# Editing an antibody Fv against the toxin HicA

An arginine projects from a loop of HicA, a toxin from the Terrabacteria group, into the site studied here. Other arginines lie on a nearby strand, while loops and helices supply proline, aromatic and leucine side chains.

Target sequence: MDNTLAKIRRNPRNVRFDDLRQVCDRYFGHPRQRGSHLFYRTPWQGEPLVNIQRIKGMAKPYQVRQVLKAIDKLVEELR

Starting design: VH: QVQLVQSGAEVKKPGSSVKVSCKASGGTFGLYNFHWVRQAPGQGLEWIGRIVPLSGYTNYNQKFKGRATITADKSTSTAYMELSSLRSEDTAVYYCARAGEPWSDYLGYWGQGTLVTVSS VL: QIQLTQSPSSLSASVGDRVTITCSASSSVSWMYWYQQKPGKAPKAWIYYTDKLASGVPSRFSGSGSGTDYTLTISSLQPEDFATYYCQQDDDYVVTFGGGTKVEIK

A model of the two together, with the target as the first chain:
Amino acid sequence: MDNTLAKIRRNPRNVRFDDLRQVCDRYFGHPRQRGSHLFYRTPWQGEPLVNIQRIKGMAKPYQVRQVLKAIDKLVEELR
Amino acid sequence: QVQLVQSGAEVKKPGSSVKVSCKASGGTFGLYNFHWVRQAPGQGLEWIGRIVPLSGYTNYNQKFKGRATITADKSTSTAYMELSSLRSEDTAVYYCARAGEPWSDYLGYWGQGTLVTVSS
Amino acid sequence: QIQLTQSPSSLSASVGDRVTITCSASSSVSWMYWYQQKPGKAPKAWIYYTDKLASGVPSRFSGSGSGTDYTLTISSLQPEDFATYYCQQDDDYVVTFGGGTKVEIK
């Protein structure tokens, strides 16, 4: 994970979906599928949301940024 | 290990209120959702509600909305459930439960239960 | 709000029998959780995410299902499996439980 997360942080606009999903699975566990979206529940209500979808093998940049914010929030609250 | 210890049994008159406590130890209090579930004698499990400790946000079974209040005190790692306007049908064992994961409401850990008896 | 219907409400079986308990949801859910409760005691986490056994649960227990229909199976019933089993969903913010299935040993 650490290498994959670091890769994502360096270039959040060019992220493969499978890499983002791997990181989401590690930090937020099991996703629920809603149509083309995978939703991960967080320990908080509202934003940042962990909601990702595959677009031609890639992740959407704004969803990547939301995931990175969520990981930061989770790590801060575990400290 | 994670432990949930609840306050002792209570006997109450109709129309009064009860407040049950649940002290958590052996884990991060603020990360995991806390739930209250009751069980009347010979009956099944009935969800009362939950608190999301990070935000303070609560969700209630509509049956108890207006009568149940769930709170948490992070400084003492204690969750509370208060039920007002008690009736005889509120006689039950009241359980607190903590989610097993921050991202689910799988009830991984349960308190020992608190018997609340409502009688005249 | 998602209602869960368990079947049967009770059953009686012999040691060594295969026992199957069902839980039907009023609308589709992503997975099911199961709890075991013995008389006079708090429920215990038993199966999560449909088919994963909680710590200490014997391998004779299994779970399966998808959508609206889920099962808990005991492959060879043992005397210590006398208990009531509850299903539970967390697919929305309103948690619900099934009505329970009481398993009695003949």

All structures and binding outcomes here are computed, and none is measured experimentally. Binder residues are marked VH or VL, and unmarked residues belong to HicA. Numbering is sequential along each chain rather than following an antibody convention. Each step modifies the working design, meaning the best variant so far.

## Step 1: VL D91→E

The VL D91→E variant is predicted to be better able to bind HicA. In CDR-L3, aspartate forms salt bridges with R32 and R34 on the target strand. Glutamate keeps these, and its backbone gains a hydrogen bond to R41. The extra methylene may let the loop settle while the charges stay paired. This variant becomes the working design.

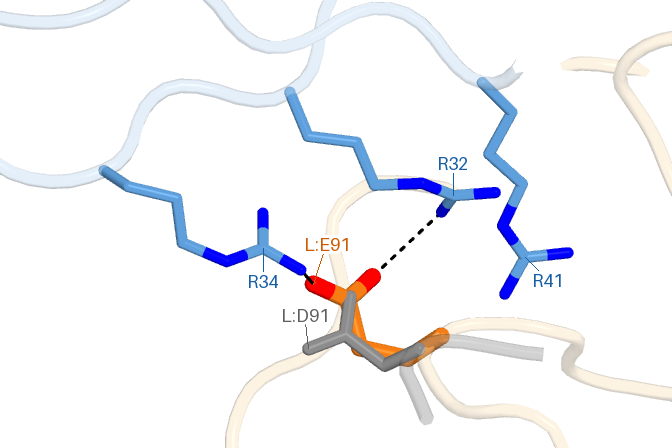
VL D91→E beside R32, R34 and R41, with the old side chain gray, the new one orange and target residues blue. The close-ups each come from a single predicted structure, whose polar contacts are dashed; the description keeps to bonds found in a majority of the models.

## Step 2: VH W103→N and VL S30→D

With VH W103→N and VL S30→D, the modelled complex is less tight than that of the working design. The CDR-H3 tryptophan lies against F28, G29 and R41, whereas asparagine hydrogen-bonds to the F28 backbone and touches R41 and T42. In CDR-L1, aspartate turns glancing contacts with R32 and R34 into salt bridges, but VL W31 loses P31 and VL E91 loses its bond to R41. Lost aromatic packing may outweigh the polar gains, although neither edit is isolated. Both are dropped.

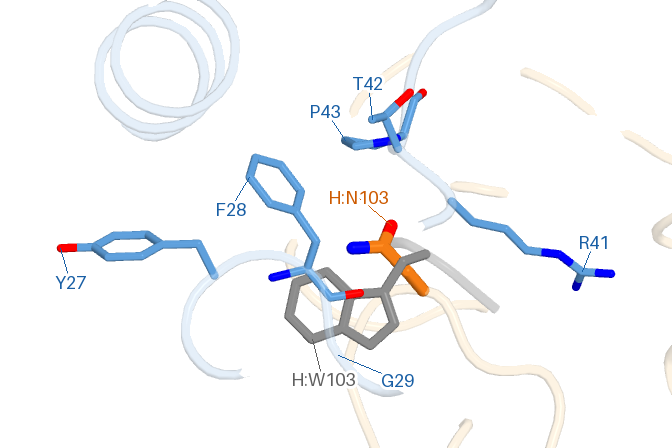
VH W103→N among Y27, F28, G29, R41, T42 and P43.

## Step 3: VH S55→Y

Carrying VH S55→Y, the binder is expected to bind about as before. This CDR-H2 serine has no lasting target contact, while tyrosine reaches P43, W44 and E77. Nearby, VH Y57 trades Q45 for W44. The added contact brings no clear benefit, so serine stays.

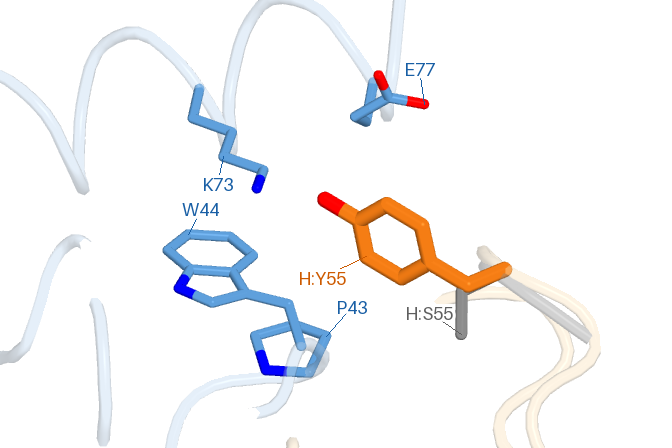
VH S55→Y near P43, W44, K73 and E77, with the old binder overlaid on the new pose.

## Step 4: VH W103→P

As a result of VH W103→P, predicted affinity falls sharply. Tryptophan rests on F28, G29 and R41, but the proline variant cannot be placed reliably on the target. Proline removes the large ring system and restricts the backbone, either of which could unsettle CDR-H3. The working design keeps tryptophan.

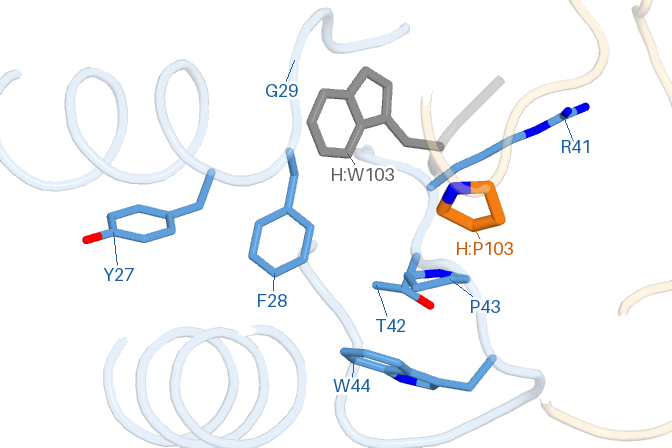
VH W103→P overlaid on the earlier pose, near F28, G29, R41 and P43.

## Step 5: VH L54→F and VL E91→W

The paired edits VH L54→F and VL E91→W greatly reduce computed affinity. Beforehand, the CDR-H2 leucine touches W44 and E77, and the glutamate pairs with R32 and R34. The variant has no dependable pose, so its contacts are unknown. Removing an acid from beside arginines is a plausible cost, but phenylalanine may also contribute. Neither edit is kept.

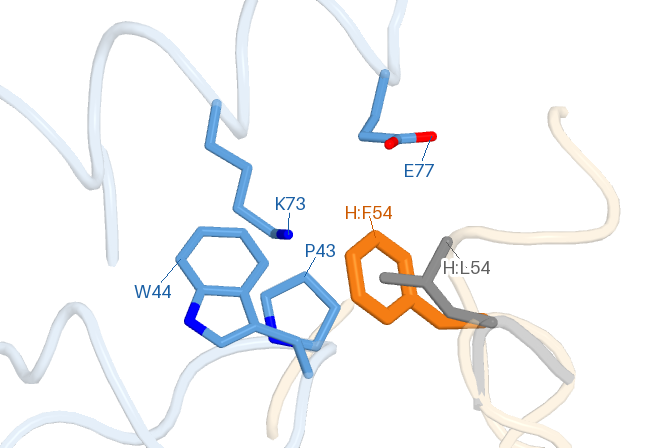
VH L54→F overlaid on the earlier pose, near P43, W44, K73 and E77.

## Step 6: VH S55→T and VH Y57→V

Together, VH S55→T and VH Y57→V are predicted to leave the binder better able to bind. Unlike serine, threonine sits against P43 and hydrogen-bonds to its backbone. Valine preserves the Q45 contact made by tyrosine. Elsewhere, VL S30 settles against R32 and VH L31 draws away from L78. Compact, branched side chains may suit this target loop, though the credit cannot be divided between them. Both CDR-H2 edits enter the working design.

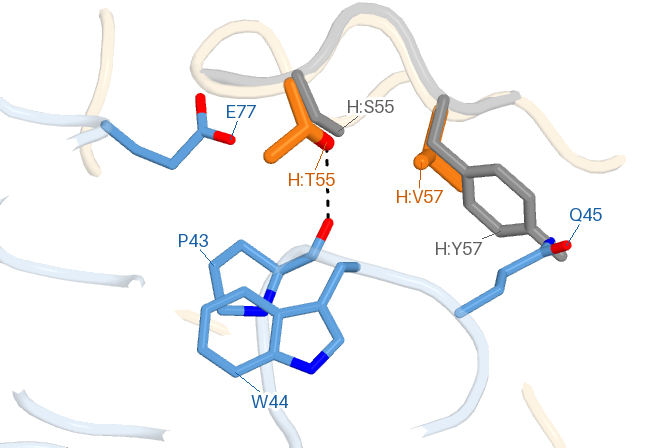
VH S55→T and VH Y57→V near P43, W44, Q45 and E77, with the old binder overlaid on the new pose.

## Step 7: VH V52→F and VL S30→D

With VH V52→F and VL S30→D, the modelled complex is far less tight. Phenylalanine touches P43 as valine does, and aspartate again adds salt bridges with R32 and R34. However, VH L54 loses P43, VH V57 loses Q45, and VH W103 loses the hydrogen bond it makes to the Y27 backbone in the working design. The larger ring may displace CDR-H2, but aspartate could share the blame. Both edits are dropped.

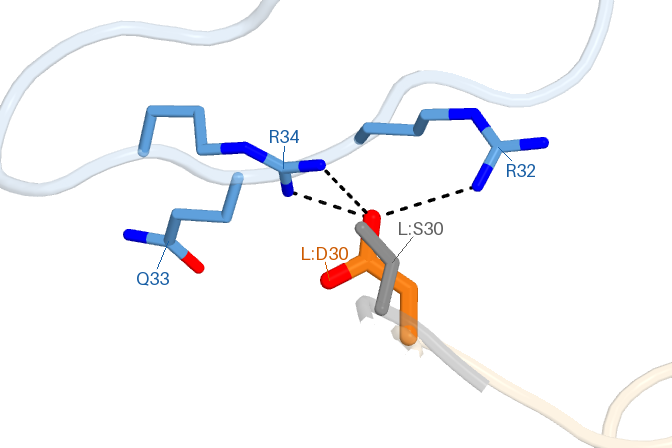
VL S30→D beside R32, Q33 and R34.

## Step 8: VL D90→Q

Carrying VL D90→Q, the binder is expected to bind much less readily. This CDR-L3 aspartate forms salt bridges with R32 and R41, and its backbone hydrogen-bonds to R41. No reliable pose emerges for glutamine. A neutral amide cannot replace the charge pairing, which probably contributes to the loss. Aspartate stays.

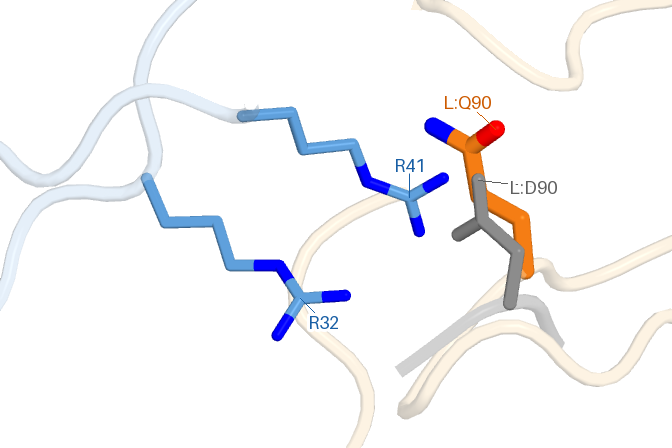
VL D90→Q beside R32 and R41.

## Step 9: VL Y49→S

As a result of VL Y49→S, predicted affinity decreases. The CDR-L2 tyrosine lies against H30, which serine only grazes. Other contacts shift both ways: VH L31 regains L78, for example, while VH W103 loses its bond to Y27. Serine seems too small to cover the histidine, and the edit is not kept.

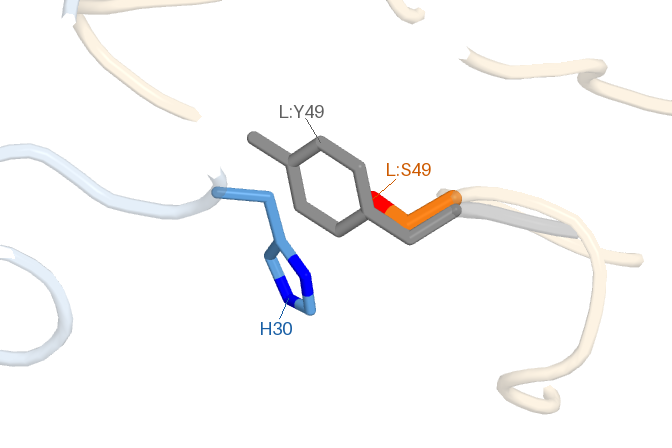
VL Y49→S beside H30, with the old binder overlaid on the new pose.

## Step 10: VH L31→W and VH W103→Q

The edits VH L31→W and VH W103→Q reduce computed affinity. In CDR-H1, tryptophan firms up a marginal contact with L78. In CDR-H3, glutamine lies along R41, T42 and P43, giving up the original tryptophan's contacts with the helical residues Y27, F28 and L74. That loss plausibly outweighs any gain at L78. The working design is unchanged.

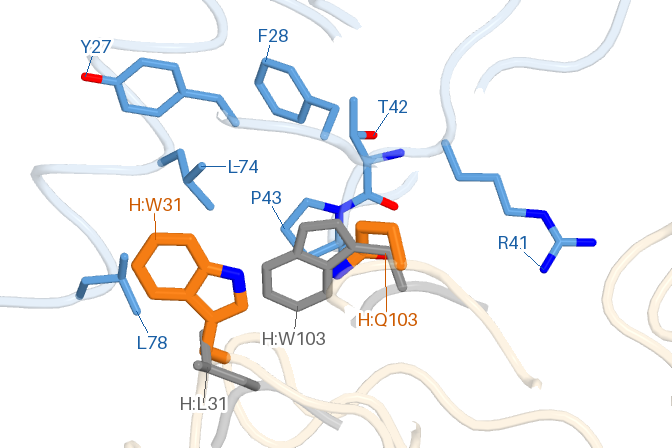
VH W103→Q and VH L31→W among Y27, F28, R41, P43, L74 and L78.

## Step 11: VH W103→M and VL W31→H

The variant with VH W103→M and VL W31→H is predicted to be less able to bind. Methionine preserves packing with F28, P43 and L74 but lacks the hydrogen bond to Y27. In CDR-L1, histidine only skims H30, P31 and R32, which tryptophan covers. Either change could account for the result, and neither is kept.

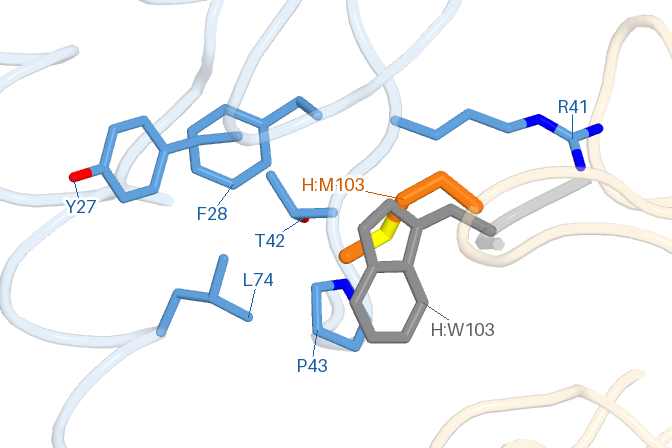
VH W103→M among Y27, F28, T42, P43 and L74.

## Step 12: VH L54→G and VL Y49→G

With VH L54→G and VL Y49→G, the modelled complex holds together less tightly. The leucine contacts P43, E77 and L78, and the tyrosine contacts H30, but neither glycine engages the target steadily. VH V52 and VH T55 also let go of P43, suggesting that added flexibility compounds the lost packing. Both original side chains stay.

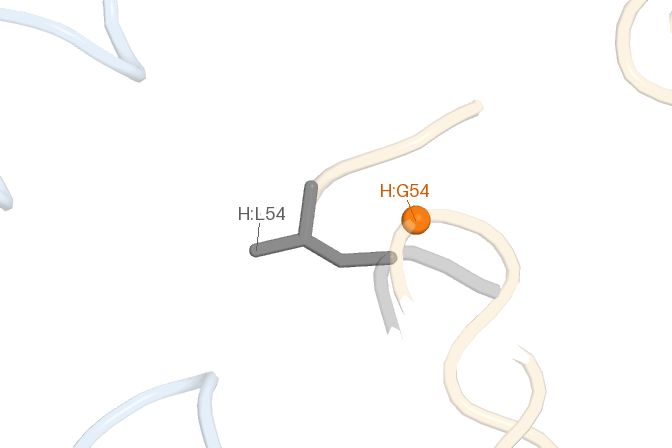
VH L54→G with the old binder overlaid on the new pose and no target residue near enough to draw.

## Step 13: VH G30→L

Carrying VH G30→L, the binder is expected to bind more readily. This CDR-H1 glycine makes no stable contact, and leucine merely brushes L78. Its neighbor VH L31, however, now rests against L78. The benefit may therefore be indirect, with a less flexible backbone positioning the loop against the helix. The edit joins the working design.

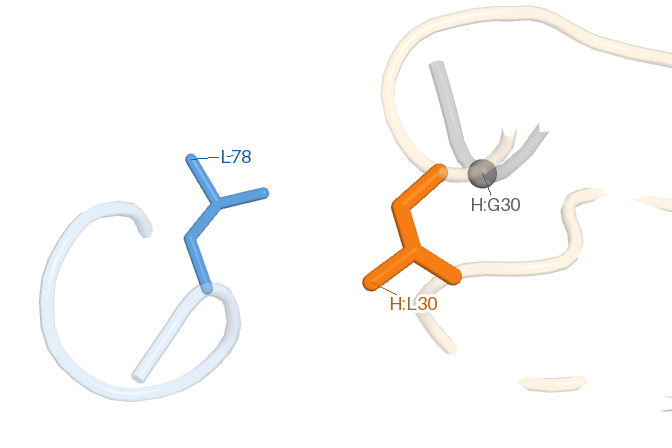
VH G30→L beside L78.

## Step 14: VL W31→Y

The VL W31→Y edit is roughly neutral for predicted affinity. Tyrosine keeps the packing with H30 and R32, and exchanges packing against P31 for a hydrogen bond to its backbone. Either large aromatic appears able to cover this patch. The working design retains tryptophan.

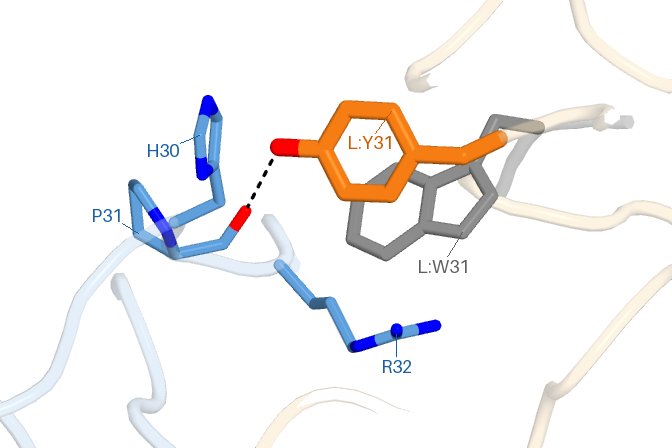
VL W31→Y beside H30, P31 and R32.

## Step 15: VL D90→Y

As a result of VL D90→Y, computed affinity decreases. Tyrosine keeps the backbone hydrogen bond to R41 and leans against that arginine, but forfeits the salt bridges with R32 and R41. The bridges from VH D105 to R41 and from VL E91 to R32 also disappear. As with glutamine, the missing charge is the likely cost, perhaps softened here by ring packing. Aspartate stays.

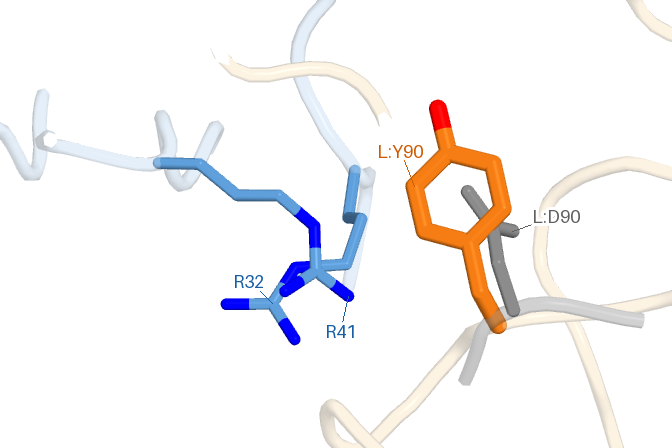
VL D90→Y beside R32 and R41.

## The resulting design and its interface

The best design overall is the one from step 13, which carries VH G30→L, VH S55→T, VH Y57→V and VL D91→E. It has a confidently modelled interface and is predicted to bind far better than the starting design.

Final design: VH: QVQLVQSGAEVKKPGSSVKVSCKASGGTFLLYNFHWVRQAPGQGLEWIGRIVPLTGVTNYNQKFKGRATITADKSTSTAYMELSSLRSEDTAVYYCARAGEPWSDYLGYWGQGTLVTVSS VL: QIQLTQSPSSLSASVGDRVTITCSASSSVSWMYWYQQKPGKAPKAWIYYTDKLASGVPSRFSGSGSGTDYTLTISSLQPEDFATYYCQQDEDYVVTFGGGTKVEIK

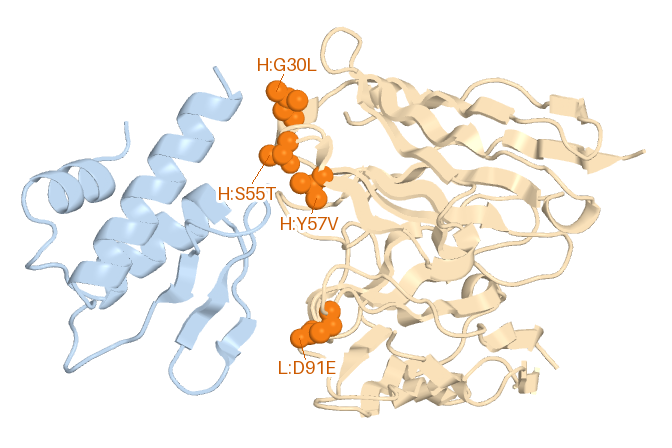
The whole final complex, with HicA pale blue, the binder pale orange and side chains that differ from the start as orange spheres.

Against R32, R34 and R41, the predictions favor acids: aspartate at VL 90 and glutamate at VL 91, accompanied by the unedited VH D105. They also favor large aromatics. Tryptophan at VH 103 combines packing against F28, P43 and L74 with a hydrogen bond to the Y27 backbone, while tyrosine at VL 49 and either tryptophan or tyrosine at VL 31 cover the region around H30.

Along the loop from P43 to Q45 and the helix bearing E77 and L78, the favored set is compact and largely aliphatic: VH V52, VH L54, VH T55 and VH V57, with VH L30 apparently supporting VH L31.

The predictions disfavor neutralizing VL D90, shrinking VL Y49 and placing proline at VH 103. Paired edits also caution, less conclusively, against other replacements of VH W103, phenylalanine at VH 52 or VH 54, glycine at VH 54, histidine at VL 31 and tryptophan at VL 91. Both variants with aspartate at VL 30 are predicted to bind worse despite new salt bridges, so an added contact should be weighed against what the rest of the interface loses.